The target, a peptidase A2 domain-containing protein from Chromatiales (possibly a single domain of it): MMLPIPMLADDQITVPMHDKGTATYYVPVSIAGWGTGDFLVDTGASHMAINQAALNSLKANDQADYIKHLIGTLADGGQITVPVYRIASVMIGQDCVLTNVEAAVFPGQTRNILGLSALRQAAPFQFAVDPPTLVLDGCQPDTHTANLD

The starting design, a 66-residue minibinder: GITFEFDVEFAGRRYHVSVTDDDDPVDEDDDYTPFPVLTPDGILFVFLKMEDGSYIYIKEINLKAQ

The two are predicted to dock like this:
């Protein structure tokens, strides 16, 4: 049983979450070429989610590249496509910068969603609720001081 | 908040899906129809189709994790 792992907790990035209601917690996210918005923290979402207007801004600033699209079917047999783009740079809170984040672009009105495609890059992470805080262990400043000669 | 239910078939199984969302842009008095979109991998994107023909995306559900 390996027990001494907690000694690295001081390297964590903590992001206060805004509680907008029962089981809905938001963090500020900044995306180069678009701006800053509140994103719903959702570990049940496979992808970061944005709307078409955000995508249009990112494309106009060369900050997003098309990867693929997902094809879904409806109960009535109709089809819908959901494009997936690679976003060059995404910042969670003030200090956690991620690169090459995959985002799904949903039609219609969409809450901004911070899904696993982003959260995975900052893993391990913790979703704390008293106070509401997103703790990001895998999104560290360059702090490899033990390896510096 | 909203609460609604629907059935979907995937890989020869029928799933009964119940969705509750207290922080969505739709209140329960609005007219809408559940509009689930199923991918071949068993991922369900849940939308609402509003009376005016617009769509609101609600959430993702992985049917294989049910």
């Amino acid at each position: 049983m390996m027990l001494p792992i907690p000694m690295l907790a001081d390297d964590q990035i903590t992001v206060p979450m805004h509680d907008k209601g029962t089981a809905t917690y938001y963090v500020p996210v900044s995306i180069a070429g678009w701006g800053t918005g509140d994103f719903l923290v959702d570990t049940g979402a496979s992808h970061m989610a944005i709307n078409q207007a955000a995508l249009n801004s990112l494309k106009a600033n060369d900050q997003a590249d098309y990867i693929k699209h997902l094809i879904g079917t409806l109960a009535d047999g109709g089809q819908i496509t959901v494009p997936v783009y690679r976003i060059a740079s995404v910042m969670i809170g003030q200090d956690c910068v991620l690169t090459n984040v995959e985002a799904a672009v949903f039609p219609g009105q969409t809450r901004n969603i911070l899904g696993l495609s982003a959260l995975r890059q900052a893993a391990p992470f913790q979703f704390a609720v008293d106070p509401p805080t997103l703790v990001l262990d895998g999104c560290q400043p360059d702090t490899h001081t033990a390896n510096l000669d | 908040g909203i609460t609604f239910e629907f059935d979907v078939e995937f890989a020869g199984r029928r799933y009964h899906v119940s969705v509750t969302d207290d922080d969505d842009p739709v209140d329960e008095d609005d007219d809408y129809t559940p509009f689930p979109v199923l991918t071949p991998d068993g991922i369900l994107f849940v939308f609402l189709k509003m009376e005016d023909g617009s769509y609101i995306y609600i959430k993702e559900i992985n049917l294989k994790a049910q």

Much of the site is hydrophobic. Binder F35, V37 and F45 cover a patch formed by target L70, G72, L74, I80 and V82, while binder F45, F47 and Y57 gather around target F106. Backbone hydrogen bonds join binder L38 to target T73, and binder Y55 and Y57 to target Q109. The polar side chains include binder D21, which forms a salt bridge with target R111, and binder D23 and E60, which hydrogen-bond to target Y26 and S46, respectively.

All structures and all gains, losses or neutral effects described here are computed, not measured. Each design edits the current lead, initially the starting design, and is compared with it.

## Design 1: D24L+E60V

D24L+E60V ranks far lower than the current lead. Binder D24 only grazes target R111, but binder E60, on a strand, rests against target A45 and S46 and hydrogen-bonds to S46, including its backbone. Valine cannot make those bonds, a likely cost, although both edits also remove a negative charge. No reliable complex is predicted.

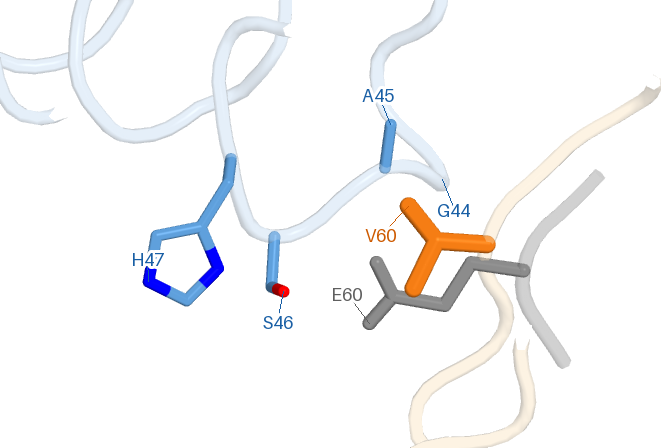
E60V beside target G44, A45, S46 and H47, with the old side chain in gray, the new one in orange and target residues in blue. In every panel, a dashed line is a polar contact in that particular model; the text goes by what most predictions agree on, which may be fewer bonds.

## Design 2: E60D

E60D alone is predicted to bind much more weakly, and its placement on the target becomes uncertain. Aspartate keeps the carboxylate but is one methylene shorter. Charge alone therefore seems insufficient: the side chain probably needs glutamate's reach to bond with target S46.

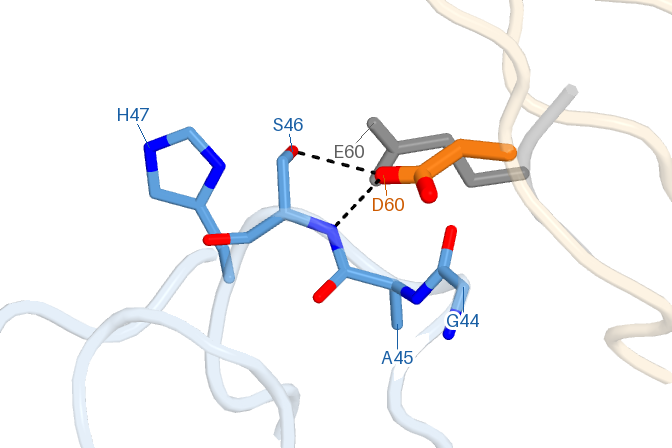
E60D with target G44, A45, S46 and H47.

## Design 3: D22N+V37Y

With D22N+V37Y, predicted affinity is far lower. Binder D22 sits in a loop at the fringe of target T22, whereas binder V37 lies on a strand against target G72, L74 and I80. Tyrosine may be too bulky there, but the pair yields no dependable pose in which to check.

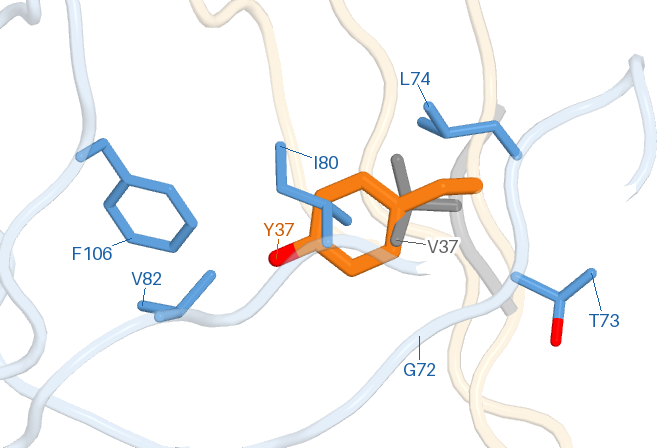
V37Y among target G72, L74, I80, V82 and F106.

## Design 4: P40K+F47Y

P40K+F47Y underperforms in silico and leaves the binding mode unresolved. Binder P40 is a loop residue that brushes target I71, and binder F47 presses against target F106 and P107. A new hydroxyl could be unwelcome at that nonpolar contact, or lysine could disturb the loop by replacing a rigid proline with a positive charge.

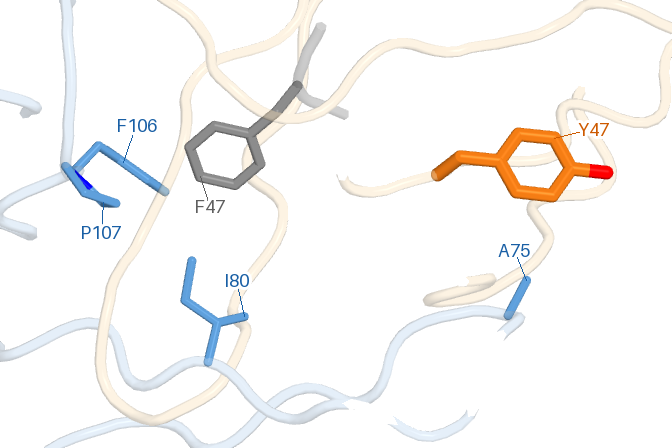
F47Y, laid onto the earlier design's pose, near target A75, I80, F106 and P107.

## Design 5: D23K+Y57H

D23K+Y57H is expected to reduce affinity sharply. Binder D23 lies against target T24 and Y26, hydrogen-bonds to Y26 and has a backbone-mediated bond with R111, so lysine reverses a charge beside an arginine. Binder Y57 covers target F106, T110 and I113, where histidine offers a smaller, more polar ring. Either change could explain why no convincing complex emerges.

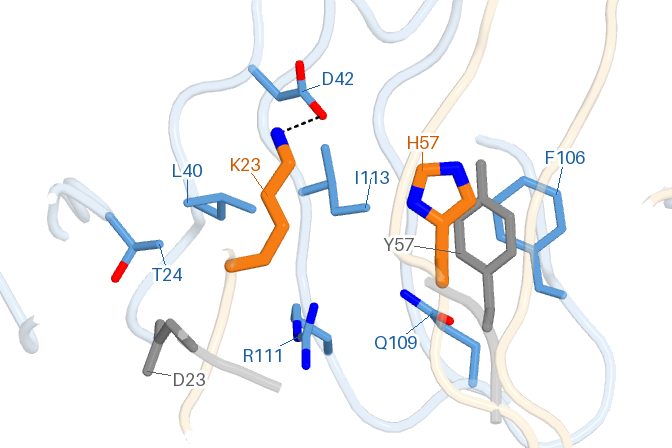
D23K and Y57H with target T24, L40, D42, F106, Q109, R111 and I113.

## Design 6: D24M+E60S

D24M+E60S ranks lower, and its pose is uncertain. Methionine replaces the binder aspartate at the edge of target R111. Serine at binder position 60 can still hydrogen-bond, but is probably too short to take over glutamate's contacts with target A45 and S46. That reading agrees with E60D, though the edits are not separated here.

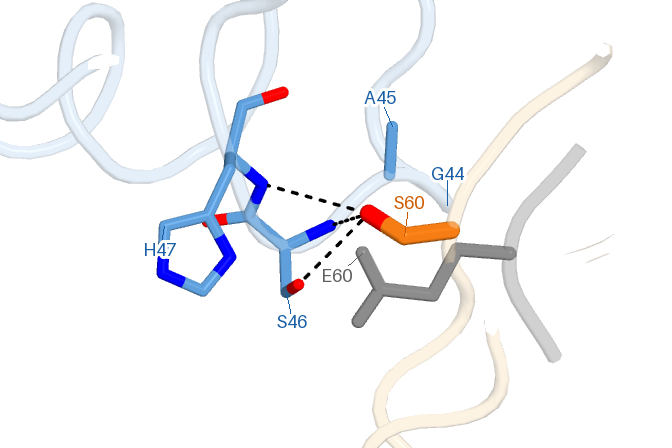
E60S next to target G44, A45, S46 and H47.

## Design 7: V37Y+E60H

Predicted affinity drops steeply with V37Y+E60H, and the binder finds no clear position. Tyrosine again puts a large ring where valine meets target G72, L74 and I80, while histidine removes the carboxylate facing target S46. Since even E60D is costly, the second edit might suffice, so this adds little evidence about V37Y itself.

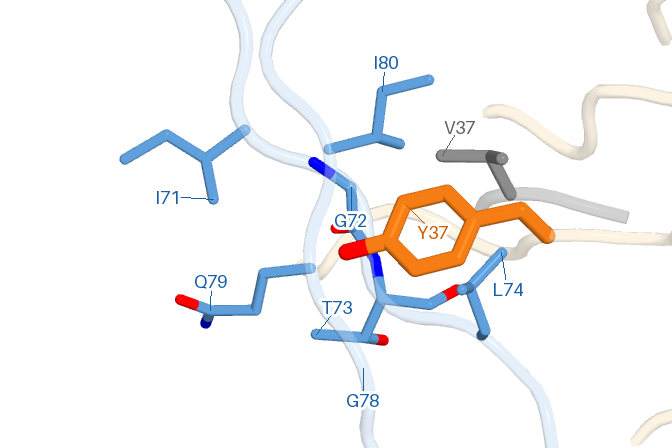
V37Y, overlaid on the earlier design's pose, with target I71 to L74 and G78 to I80.

## Design 8: I58Y

I58Y underperforms by a wide margin in silico. Binder I58 interacts with target R111 through a backbone hydrogen bond, which tyrosine could in principle keep, yet the complex can no longer be modelled with confidence. The contacts do not explain this. Perhaps the branched isoleucine helps hold the binder's strand in shape.

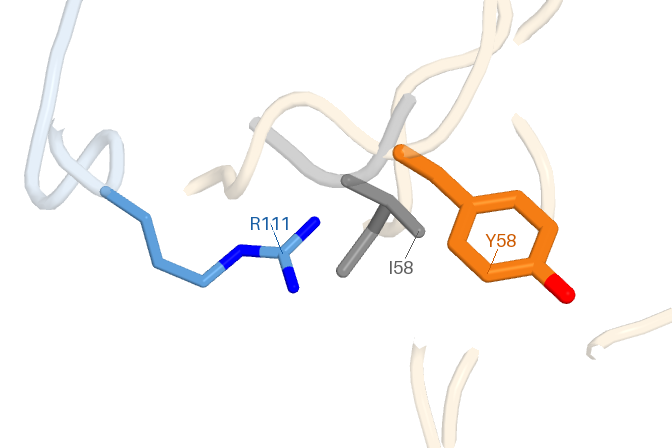
I58Y beside target R111.

## Design 9: F45Y+Y57L

The F45Y+Y57L design is predicted to bind far more weakly. Binder F45 nestles against target L70, V82 and F106, an oily setting where a hydroxyl may find no partner. Leucine at binder position 57 gives up the broad ring spanning target F106, T110 and I113. Both edits alter the cluster around F106, and no trustworthy pose remains.

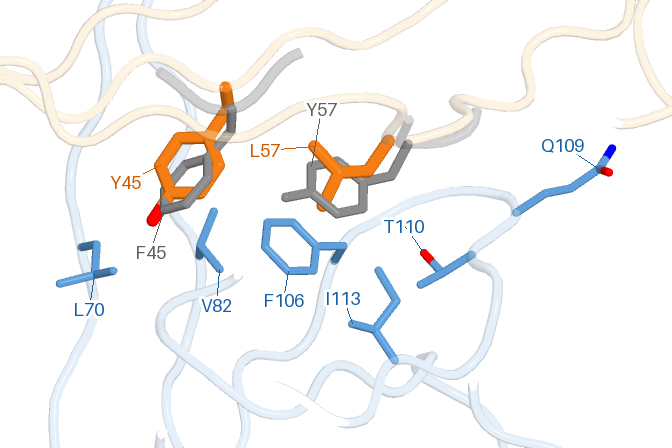
Y57L and F45Y, placed on the earlier design's pose, with target L70, V82, F106, Q109, T110 and I113.

## Design 10: T39I+F45L

T39I+F45L ranks much lower, with its docking in doubt. Binder T39 only skims target I71 and G72, and isoleucine adds nonpolar bulk there. Leucine keeps binder position 45 hydrophobic but may not span target L70, V82 and F106 as phenylalanine does. Together with design 9, this suggests a preference for phenylalanine without isolating it.

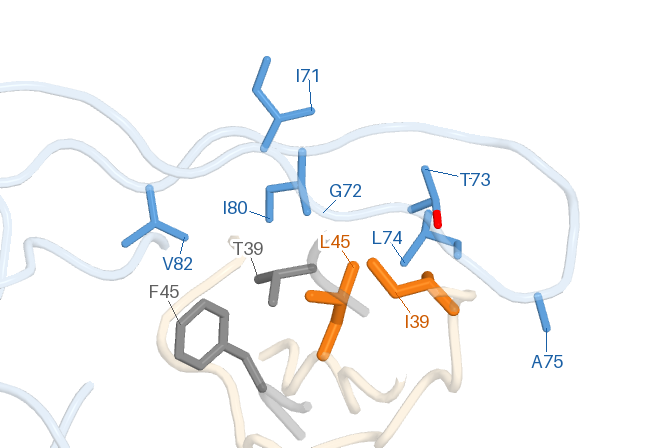
F45L and T39I, superimposed on the earlier design's pose, near target I71 to A75, I80 and V82.

## Design 11: N62D

N62D outperforms the current lead in silico and takes its place. Binder position 62, on the same strand as E60, has no persistent target contact as either asparagine or aspartate. The added negative charge might act at a distance or on the binder's own structure, but no direct interaction accounts for the gain.

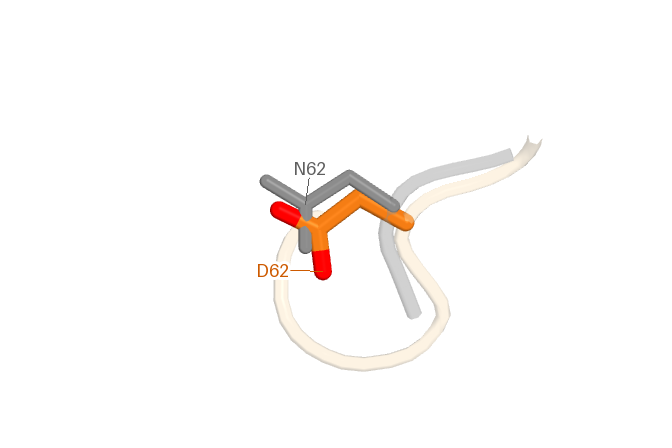
N62D, with no target residue close enough to be drawn.

## Design 12: F35K+V37I

F35K+V37I is expected to reduce affinity greatly. In the current lead, binder F35 leans on target L74, and binder V37 on target G72 and I80. Lysine brings a charge to a hydrophobic surface, and isoleucine adds a carbon where space may be tight. The predicted arrangement is too uncertain to show which matters more.

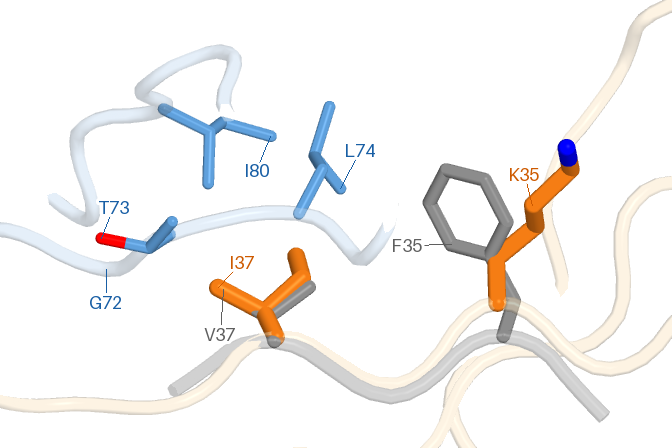
V37I and F35K against target G72, T73, L74 and I80.

## Design 13: P40K+Y57F

For P40K+Y57F, predicted affinity is much lower and no well-defined complex forms. Phenylalanine keeps the ring that meets target F106, T110 and I113, and the binder's bond to target Q109 needs only the backbone, so the contacts give no obvious reason to miss the hydroxyl. Lysine near target I71 is also suspect, since P40K appeared in design 4 as well.

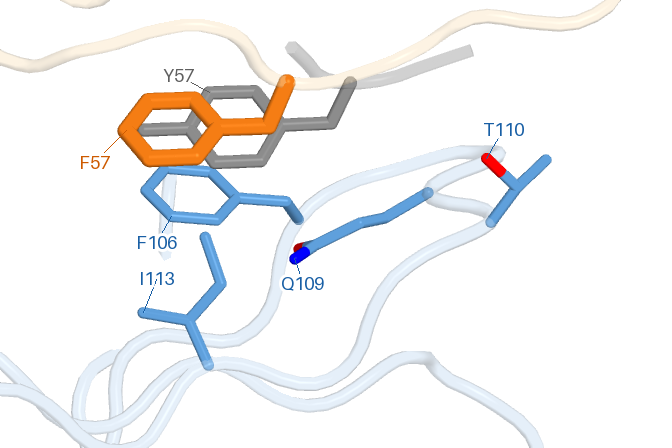
Y57F with target F106, Q109, T110 and I113.

## Design 14: D31N+F35A

D31N+F35A is predicted to bind more tightly and becomes the current lead, retaining N62D. Binder position 31, in a loop, has no lasting target contact before or after. Alanine at position 35 scarcely reaches target L74, but binder V37 regains its contact with that leucine. The F35 ring is thus dispensable in this setting, and removing it may let V37 settle closer, although D31N could contribute too.

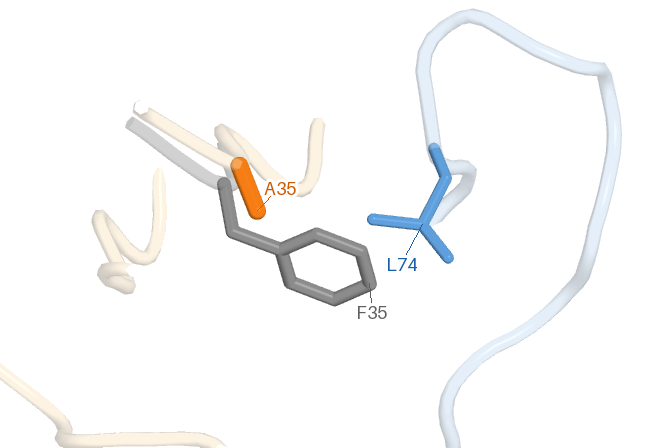
F35A beside target L74.

## Design 15: P25L+P40E

P25L+P40E ranks higher, and both edits are carried forward in the current lead. Binder P25 has no stable target contact, whereas leucine in this loop position packs against target R111, whose long side chain offers nonpolar surface as well as charge. Binder E40, like the proline it replaces, only brushes target I71.

The gain comes even though binder D21 loses its salt bridge to target R111 and binder D22 its packing against target T22. The new leucine contact is a plausible cause, but P40E may share the credit. Evidently position 40 does not require proline.

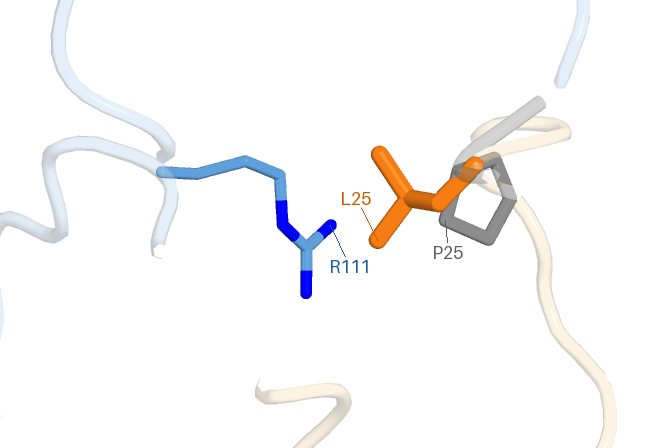
P25L next to target R111.

## Design 16: L25K+S54A

L25K+S54A underperforms heavily in silico. Lysine at binder position 25 loses the contact with target R111, perhaps because the two positive charges repel. Nearby, binder D23 loses its hydrogen bond to target T24 and its packing against T24 and Y26. Binder position 54 stays clear of the target as either serine or alanine, so a disturbed loop around position 25 is the likelier explanation.

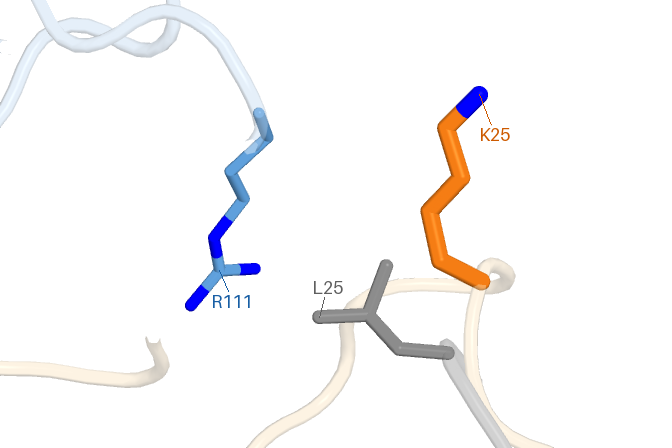
L25K with target R111.

## Design 17: Y57K

Y57K on its own is predicted to bind much more weakly. Lysine still touches target I113 and gains a backbone-mediated bond with target R111, but the packing against target F106 and T110 and the backbone pairing with Q109 disappear. Binder Y55 picks up target P107, while binder D23 loses its hydrogen bonds to target T24 and Y26 and its packing on Y26. These distant changes suggest that tyrosine helps seat the whole binder.

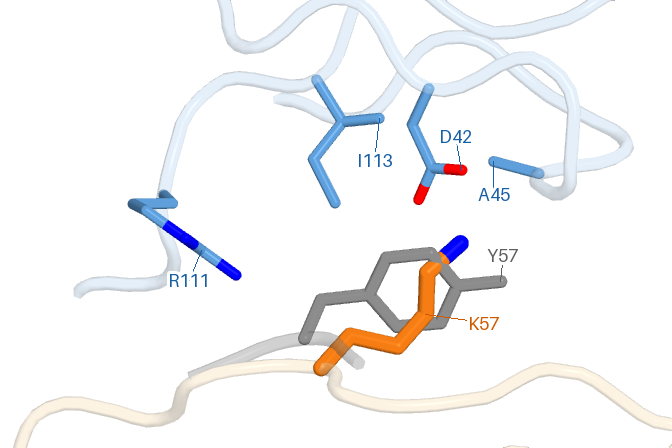
Y57K, with the old binder laid onto the new pose, near target D42, A45, R111 and I113.

## The resulting binder

The best design overall is design 15: GITFEFDVEFAGRRYHVSVTDDDDLVDEDDNYTPAPVLTEDGILFVFLKMEDGSYIYIKEIDLKAQ

It carries P25L+D31N+F35A+P40E+N62D, ranks far higher than the starting design and has a confidently predicted interface. In that model, binder D23 forms a salt bridge with target R111, binder D22 has a backbone-mediated bond with target T22, and binder I56 rests against target Q109.

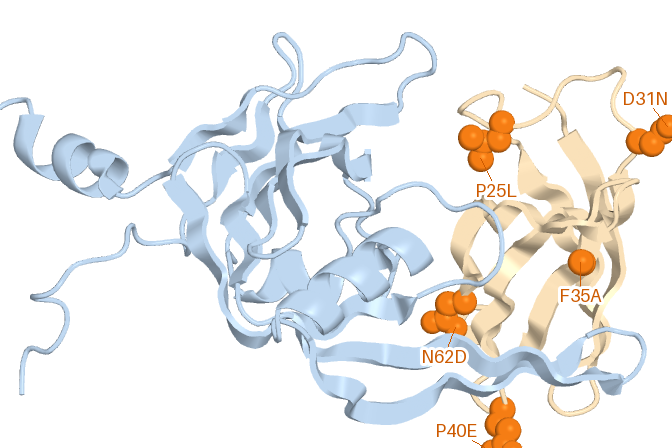
The whole final complex, with the target in pale blue, the binder in pale orange and side chains that differ from the start as orange spheres.

## What this target wants

The predictions favor an aromatic cluster around target F106, supplied by binder F45, F47 and Y57, with a compact V37 against target G72, L74 and I80. Alanine is enough at binder position 35. Backbone bonds from binder L38 to target T73, Y55 and Y57 to target Q109, and I58 to target R111 support this packing.

At the polar parts of the site, they favor a full-length glutamate at binder position 60 for target S46, and an aspartate at 23 for target T24, Y26 and R111. A hydrophobic leucine at binder position 25 appears to suit the side of R111.

The clearest edits to avoid, each tested alone, are E60D, I58Y and Y57K. Paired edits also argue, less firmly, against lysine at binder positions 23, 25, 35 and 40, extra bulk at 37, and even conservative replacements within the aromatic cluster. The predicted gains all come from editing peripheral positions while leaving the central side chains in place.